Student: The target is a DUF1922 domain-containing protein from a Candidatus Bathyarchaeota archaeon: MGFLILVCGKCGRPSLAREENRSRRCPYCGSLVKITRLNVVASAEDAETARELLKNIKLRRGRIRETRDPSEYY

The starting antibody Fv, numbered sequentially along each chain, is: VH: EVQLVESGGGLVKPGGSLRLSCAASGYTFGTYDFHWVRQAPGKGLEWIGYITDNGLLTHYNEKFKTRFTISVDKAKNSAYLQMNSLRAEDTAVYYCTRTEGKRFPLAYWGQGTLVTVSS VL: DIQMTQSPSSLSASVGDRVTITCRASEDVEKQLAWYQQKPGKVPKLLIYDASSLQTGVPSRFSGTGSGTDYTLTISSLQPEDVATYFCQQYLSLTDTFGQGTKLEIK

Tutor: Every structure and outcome here is a computed prediction, with no lab measurement behind it.

Student: Might the light Q32Y mutant be expected to bind the target more poorly?

Tutor: No, it should bind better, and it becomes the best design so far. In CDR-L1, light Q32 has no stable contact, whereas tyrosine packs against target L38. The ring probably covers that hydrophobic side chain as glutamine cannot.

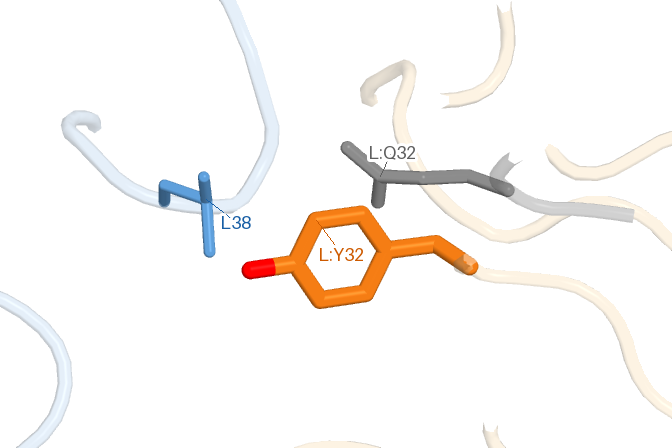
Light Q32Y beside target L38, with the old side chain gray, the new one orange and the target's residues blue. In every panel, a dashed line is a polar contact in that particular model; a bond that most other predictions lack is treated as absent in the text.

Student: If the best design so far acquires heavy G30N + light L94F, which way does predicted binding move?

Tutor: Far downward, with no reliable pose, so we keep neither swap. Heavy G30 has no lasting contact, but light L94 in CDR-L3 nestles among target L4, I35, T36, R37 and V40. Phenylalanine may be too bulky there, though the heavy swap could also contribute.

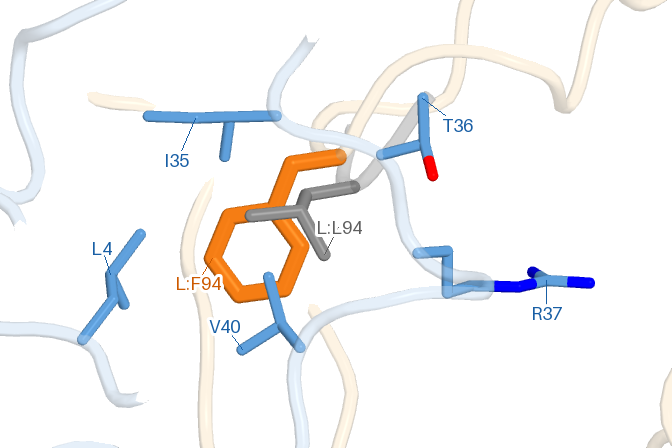
Light L94F with target L4, I35, T36, R37 and V40.

Student: Would you expect light L92F to help the binder engage the target?

Tutor: No, it should hinder engagement, so leucine stays. Light L92 in CDR-L3 packs on target T36 and forms a backbone-to-backbone hydrogen bond with R37. Phenylalanine packs on target K34 and T36, and heavy F104 gains contact with target L38, but that bond disappears. The ring may push the backbones out of alignment.

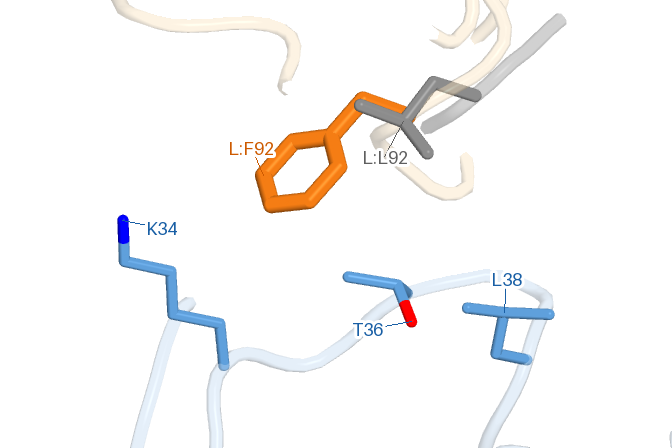
Light L92F with target K34, T36 and L38.

Student: Hypothetically, would light D28S + light Y91S make binding worse or better?

Tutor: Neither, by prediction, and they are not carried forward. Before and after, light position 28 only grazes target K34, and light 91 only grazes target R37. Neither side chain seems to contribute much.

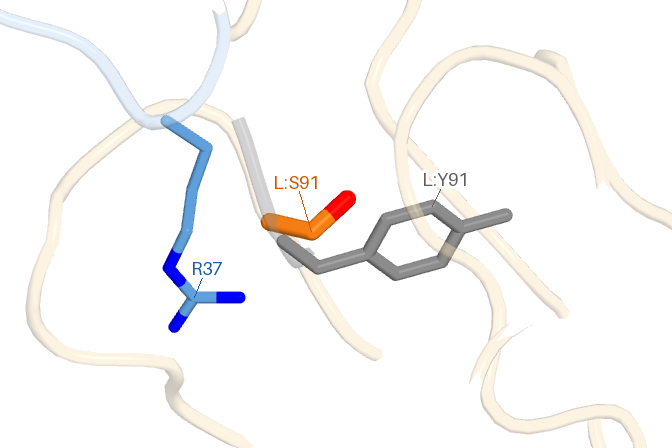
Light Y91S near target R37.

Student: With heavy T52Y + heavy L56T + light Y32L, does the binder hold on any differently?

Tutor: Yes, its predicted hold is far weaker, and the mutant is dropped without a credible pose. In CDR-H2, heavy T52 packs on target Y74, while heavy L56 packs on target A42 and bonds to the S43 backbone. Light Y32 covers target L38. All these sites change together, so none can be singled out.

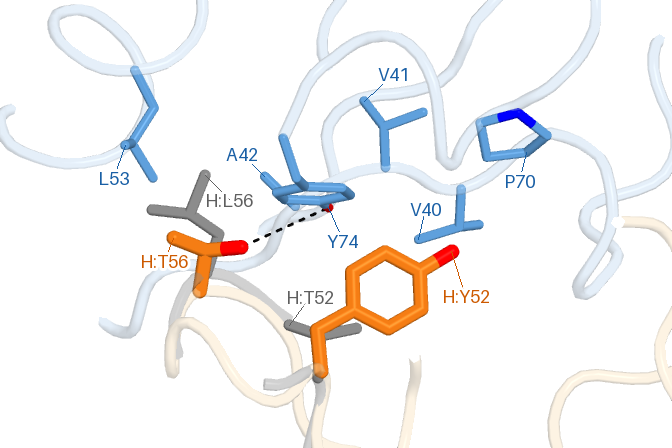
Heavy L56T and heavy T52Y with target residues including A42, L53 and Y74.

Student: Any binding benefit from heavy G30E + heavy Y50S + light D28G?

Tutor: None. The set is a large predicted liability, with no dependable pose, and is discarded. Heavy G30 has no stable contact, heavy Y50 brushes target R37, and light D28 brushes target K34. Such light contacts don't explain the loss; removing one glycine and adding another might alter loop shapes.

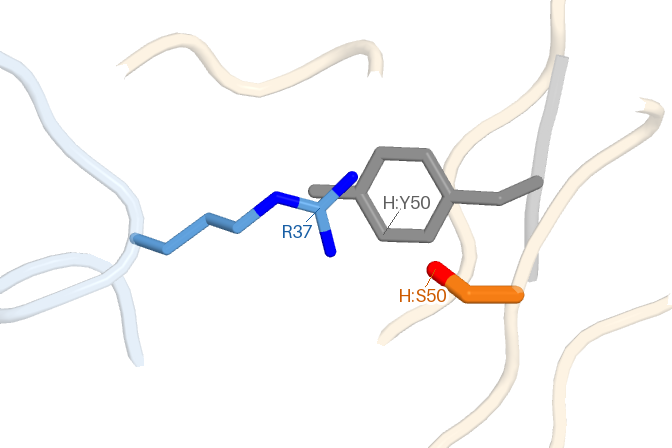
Heavy Y50S near target R37.

Student: Might heavy T52I + light E27Q + light L92F be expected to bind more poorly?

Tutor: Yes, far poorer binding is expected, and the pose is uncertain. Heavy T52 lies against target Y74, and light E27 has no steady partner here. Light L92F already costs the backbone bond to target R37 on its own, and the other swaps may add to the harm. Light Q32Y remains our only retained swap.

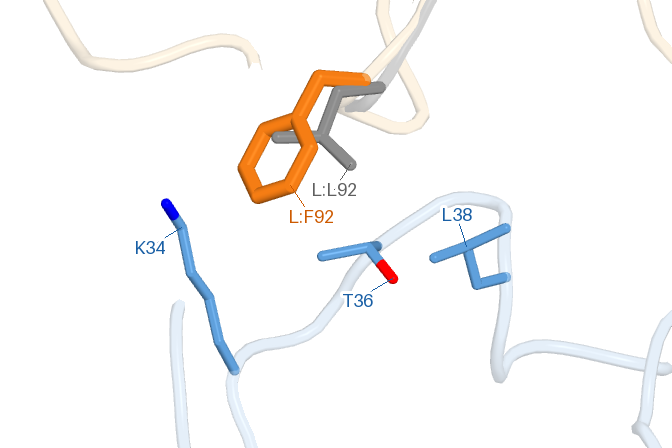
Light L92F with target K34, T36 and L38, the mutant laid onto the earlier design's pose.

Student: Suppose the best design so far acquires heavy D33E. Where does binding go?

Tutor: Probably nowhere; the prediction stays about flat, so we leave it out. Heavy D33 in CDR-H1 hardly reaches target R37, while the longer glutamate forms a salt bridge with it. Light D96 already pairs with that arginine in the starting design, so another acid may add little.

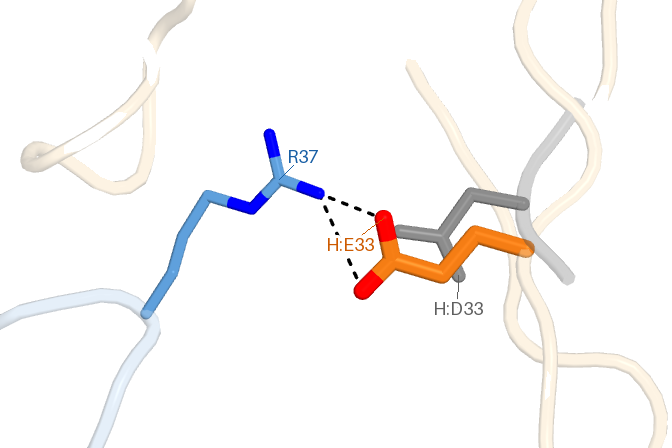
Heavy D33E beside target R37.

Student: Would you expect heavy L56E + heavy K102R to help engagement?

Tutor: Yes, it should help, and this becomes the best design so far. Heavy E56 keeps the backbone bond with target S43, trades packing on A42 for L53, and adds a salt bridge to R60. Glutamate can lay its carbon stem against a leucine while its tip meets an arginine. In CDR-H3, heavy R102 skims target R37, L38, V40 and V41, where lysine has no steady contact. This pair alone can't apportion the credit.

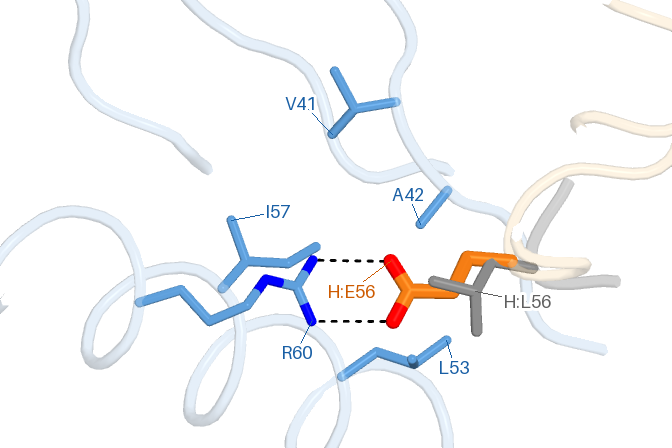
Heavy L56E with target V41, A42, L53, I57 and R60.

Student: Would heavy D33E + heavy A107P + light D96Q make the binder worse or better?

Tutor: Better, by prediction, and all three carry forward. Heavy E33 gains the salt bridge to target R37, while light Q96 gives up aspartate's bridge and packs on that arginine instead. Light L94 gains packing on target T36, and heavy 107 has no steady contact either way. Since heavy D33E alone is neutral, relocating the acid may suit R37 better than doubling it, though the proline could also matter.

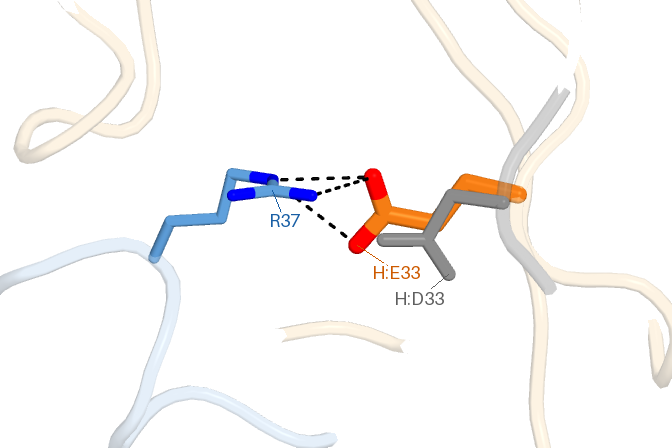
Heavy D33E next to target R37.

Student: If we bring in heavy E56D + light E27D + light S93D, does the hold change?

Tutor: Yes, it is predicted to weaken greatly, so we pass. Heavy D56 keeps its bonds to target S43 and R60, but packs on A42 instead of L53. Light D27 loses the salt bridge that glutamate makes to target R22 in this design, and light 93 only brushes target R37 either way. The shorter acids may lack reach, but no swap is isolated.

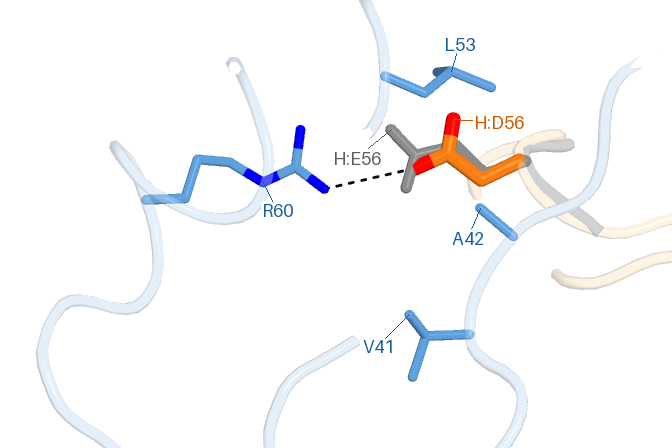
Heavy E56D with target V41, A42, L53 and R60.

Student: Any benefit from heavy R102K + light Y32Q + light Q96D?

Tutor: None; it is a predicted liability and is set aside. Heavy R102 by now hydrogen-bonds with target R37 and the V40 backbone, and lysine loses both. Light Q32 gives up target L38, while light D96 regains its bridge to target R37. Nearby, heavy F104 trades a hydrogen bond for packing, and heavy R103 and light L94 lose some packing. The restored bridge apparently cannot cover the losses.

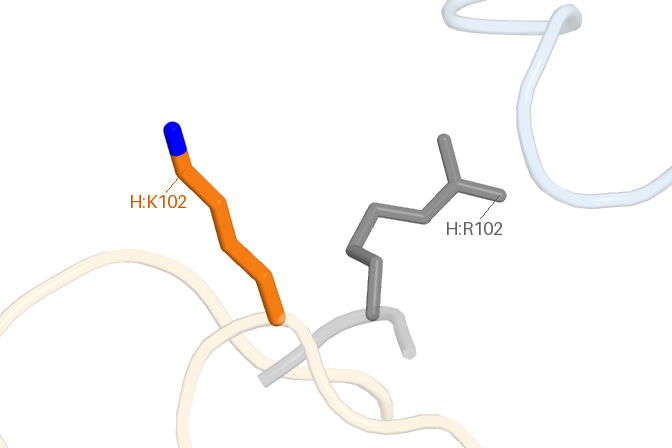
Heavy R102K, with the old binder laid onto the new pose and no target residue close enough to draw.

Student: Might heavy F29S + heavy Y50L + heavy P105A be expected to bind more poorly?

Tutor: No, it should bind better, making it the best design so far. The swapped residues do little directly: heavy S29 newly grazes target Y73, heavy 50 still grazes target R37, and heavy 105 has no stable contact. However, heavy F104 now packs on target R37 and L38 in place of a backbone hydrogen bond to R37. Heavy L57 loses target V41, and heavy R103 loses target L38. CDR-H3 may be settling differently, but the responsible swap is unclear.

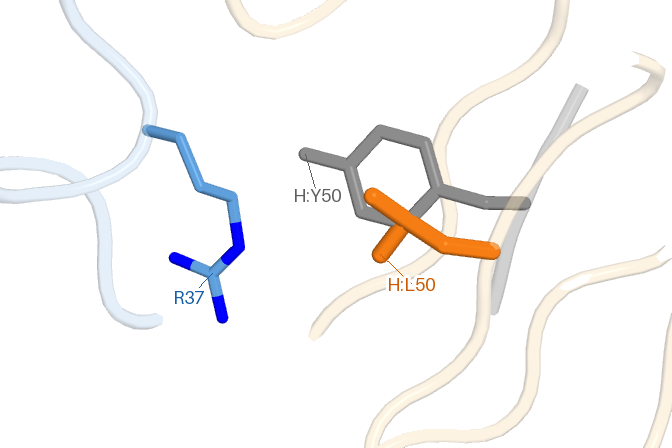
Heavy Y50L near target R37.

Student: If that design acquires heavy E56L, which way does binding move?

Tutor: Downward, most likely, so glutamate stays. Leucine keeps the backbone bond with target S43 and returns to A42, but loses L53 and the R60 salt bridge. Heavy R102 also loses a hydrogen bond to the target L38 backbone. New contacts from heavy N54 to target Y74 and heavy H59 to target E19 don't appear to compensate. This single swap supports a real contribution from the glutamate.

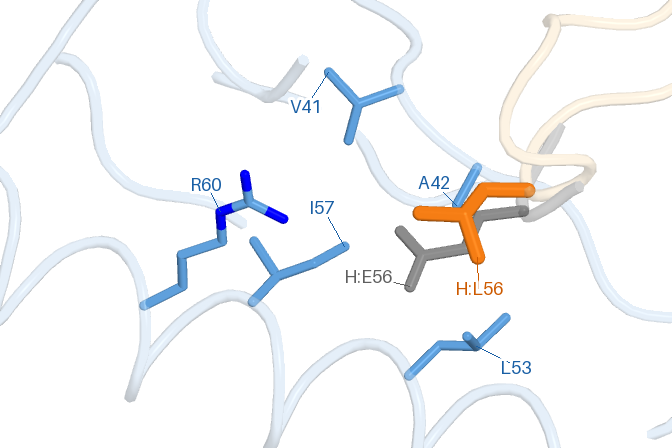
Heavy E56L with target V41, A42, L53, I57 and R60.

Student: Would you expect heavy E56R to help engagement?

Tutor: No, it should hinder it greatly, and we drop it. Arginine retains the bond with target S43 and reaches the Y73 backbone, but loses L53 and R60. A positive charge near target R60 is probably repelled, which would explain why it fares worse than neutral leucine.

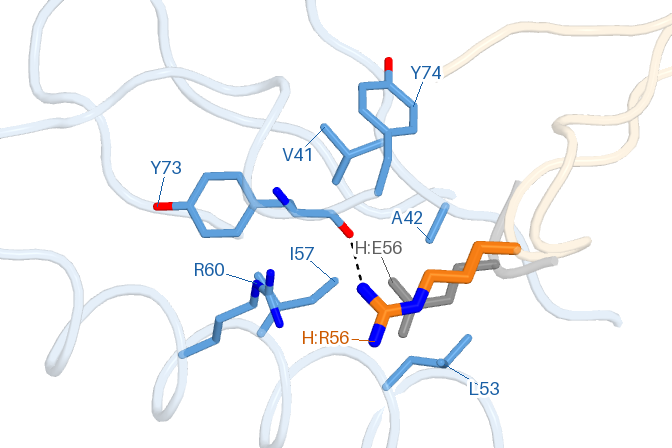
Heavy E56R with target residues including L53, R60 and Y73.

Student: Would heavy F104Q make binding worse or better?

Tutor: Worse, in the prediction, so phenylalanine stays. Its ring packs on target R37 and L38, whereas glutamine scarcely meets R37. Heavy R102 also loses its bond to the target L38 backbone. The flat, nonpolar ring probably both covers this patch and steadies CDR-H3.

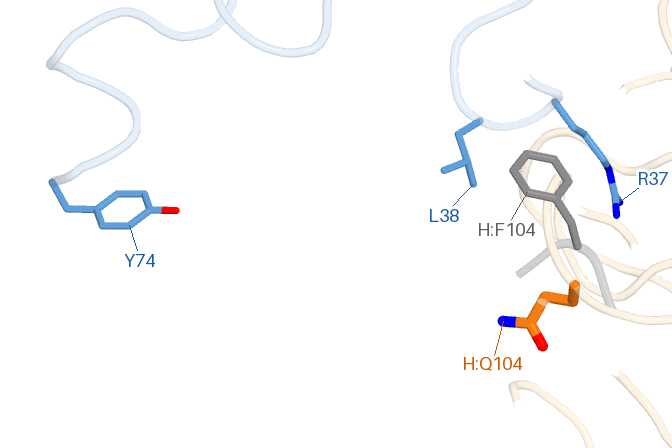
Heavy F104Q with target R37, L38 and Y74.

Student: With light Y32K + light L92P + light L94H, does the binder hold on any differently?

Tutor: Yes, the predicted hold is far weaker, with no trustworthy pose. The original residues pack on target L38, on T36, and on L4, R37 and V40, respectively. Lysine and histidine bring polar groups to those sites, and proline lacks the backbone NH that light L92 may use to bond with target R37. Any of these could contribute.

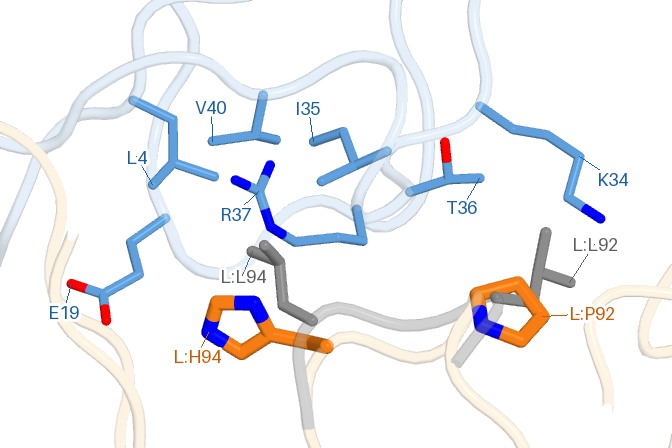
Light L94H and light L92P with target residues including L4, T36, R37 and V40, the mutant laid onto the earlier design's pose.

Student: Which design is best overall, and what does this target want?

Tutor: It carries heavy F29S + D33E + Y50L + L56E + K102R + P105A + A107P and light Q32Y + D96Q. It is predicted to bind far better than the start, with a confidently modelled interface: VH: EVQLVESGGGLVKPGGSLRLSCAASGYTSGTYEFHWVRQAPGKGLEWIGLITDNGELTHYNEKFKTRFTISVDKAKNSAYLQMNSLRAEDTAVYYCTRTEGRRFALPYWGQGTLVTVSS VL: DIQMTQSPSSLSASVGDRVTITCRASEDVEKYLAWYQQKPGKVPKLLIYDASSLQTGVPSRFSGTGSGTDYTLTISSLQPEDVATYFCQQYLSLTQTFGQGTKLEIK

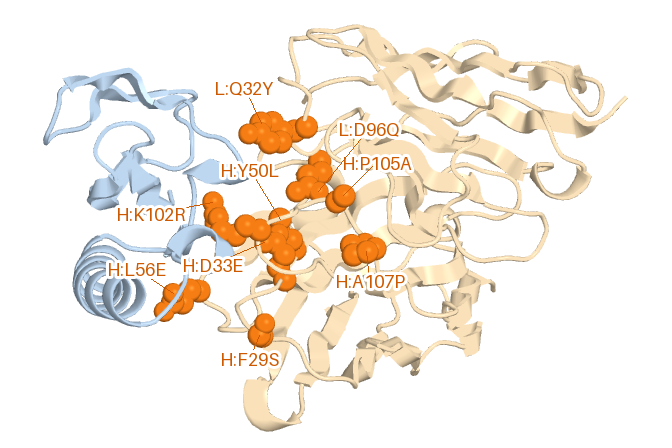
The final complex, with the target pale blue, the binder pale orange and side chains that differ from the start as orange spheres.

Tutor: The predictions favor surrounding target T36, R37 and L38. That means aromatic rings at light 32 and heavy 104, and leucine at light 92, where the backbones pair. Leucine at light 94 also reaches target L4 and V40. Glutamate at heavy 33, glutamine at light 96 and arginine at heavy 102 suit this region too, though their support comes from combined swaps.

Along target V40 to S43, they favor backbone bonds from heavy 56 and 58, packing from heavy L57, and above all glutamate at heavy 56, reaching target L53 and R60. Heavy T31 and T52 meet target Y74. Salt bridges also join light E27 to target R22, light E30 to target K34, and heavy K65 to target E19.

They argue against positive charge at heavy 56, phenylalanine at light 92 and glutamine in place of the ring at heavy 104. Less certainly, they also disfavor shortening the glutamates at heavy 56 and light 27, or putting a ring at light 94.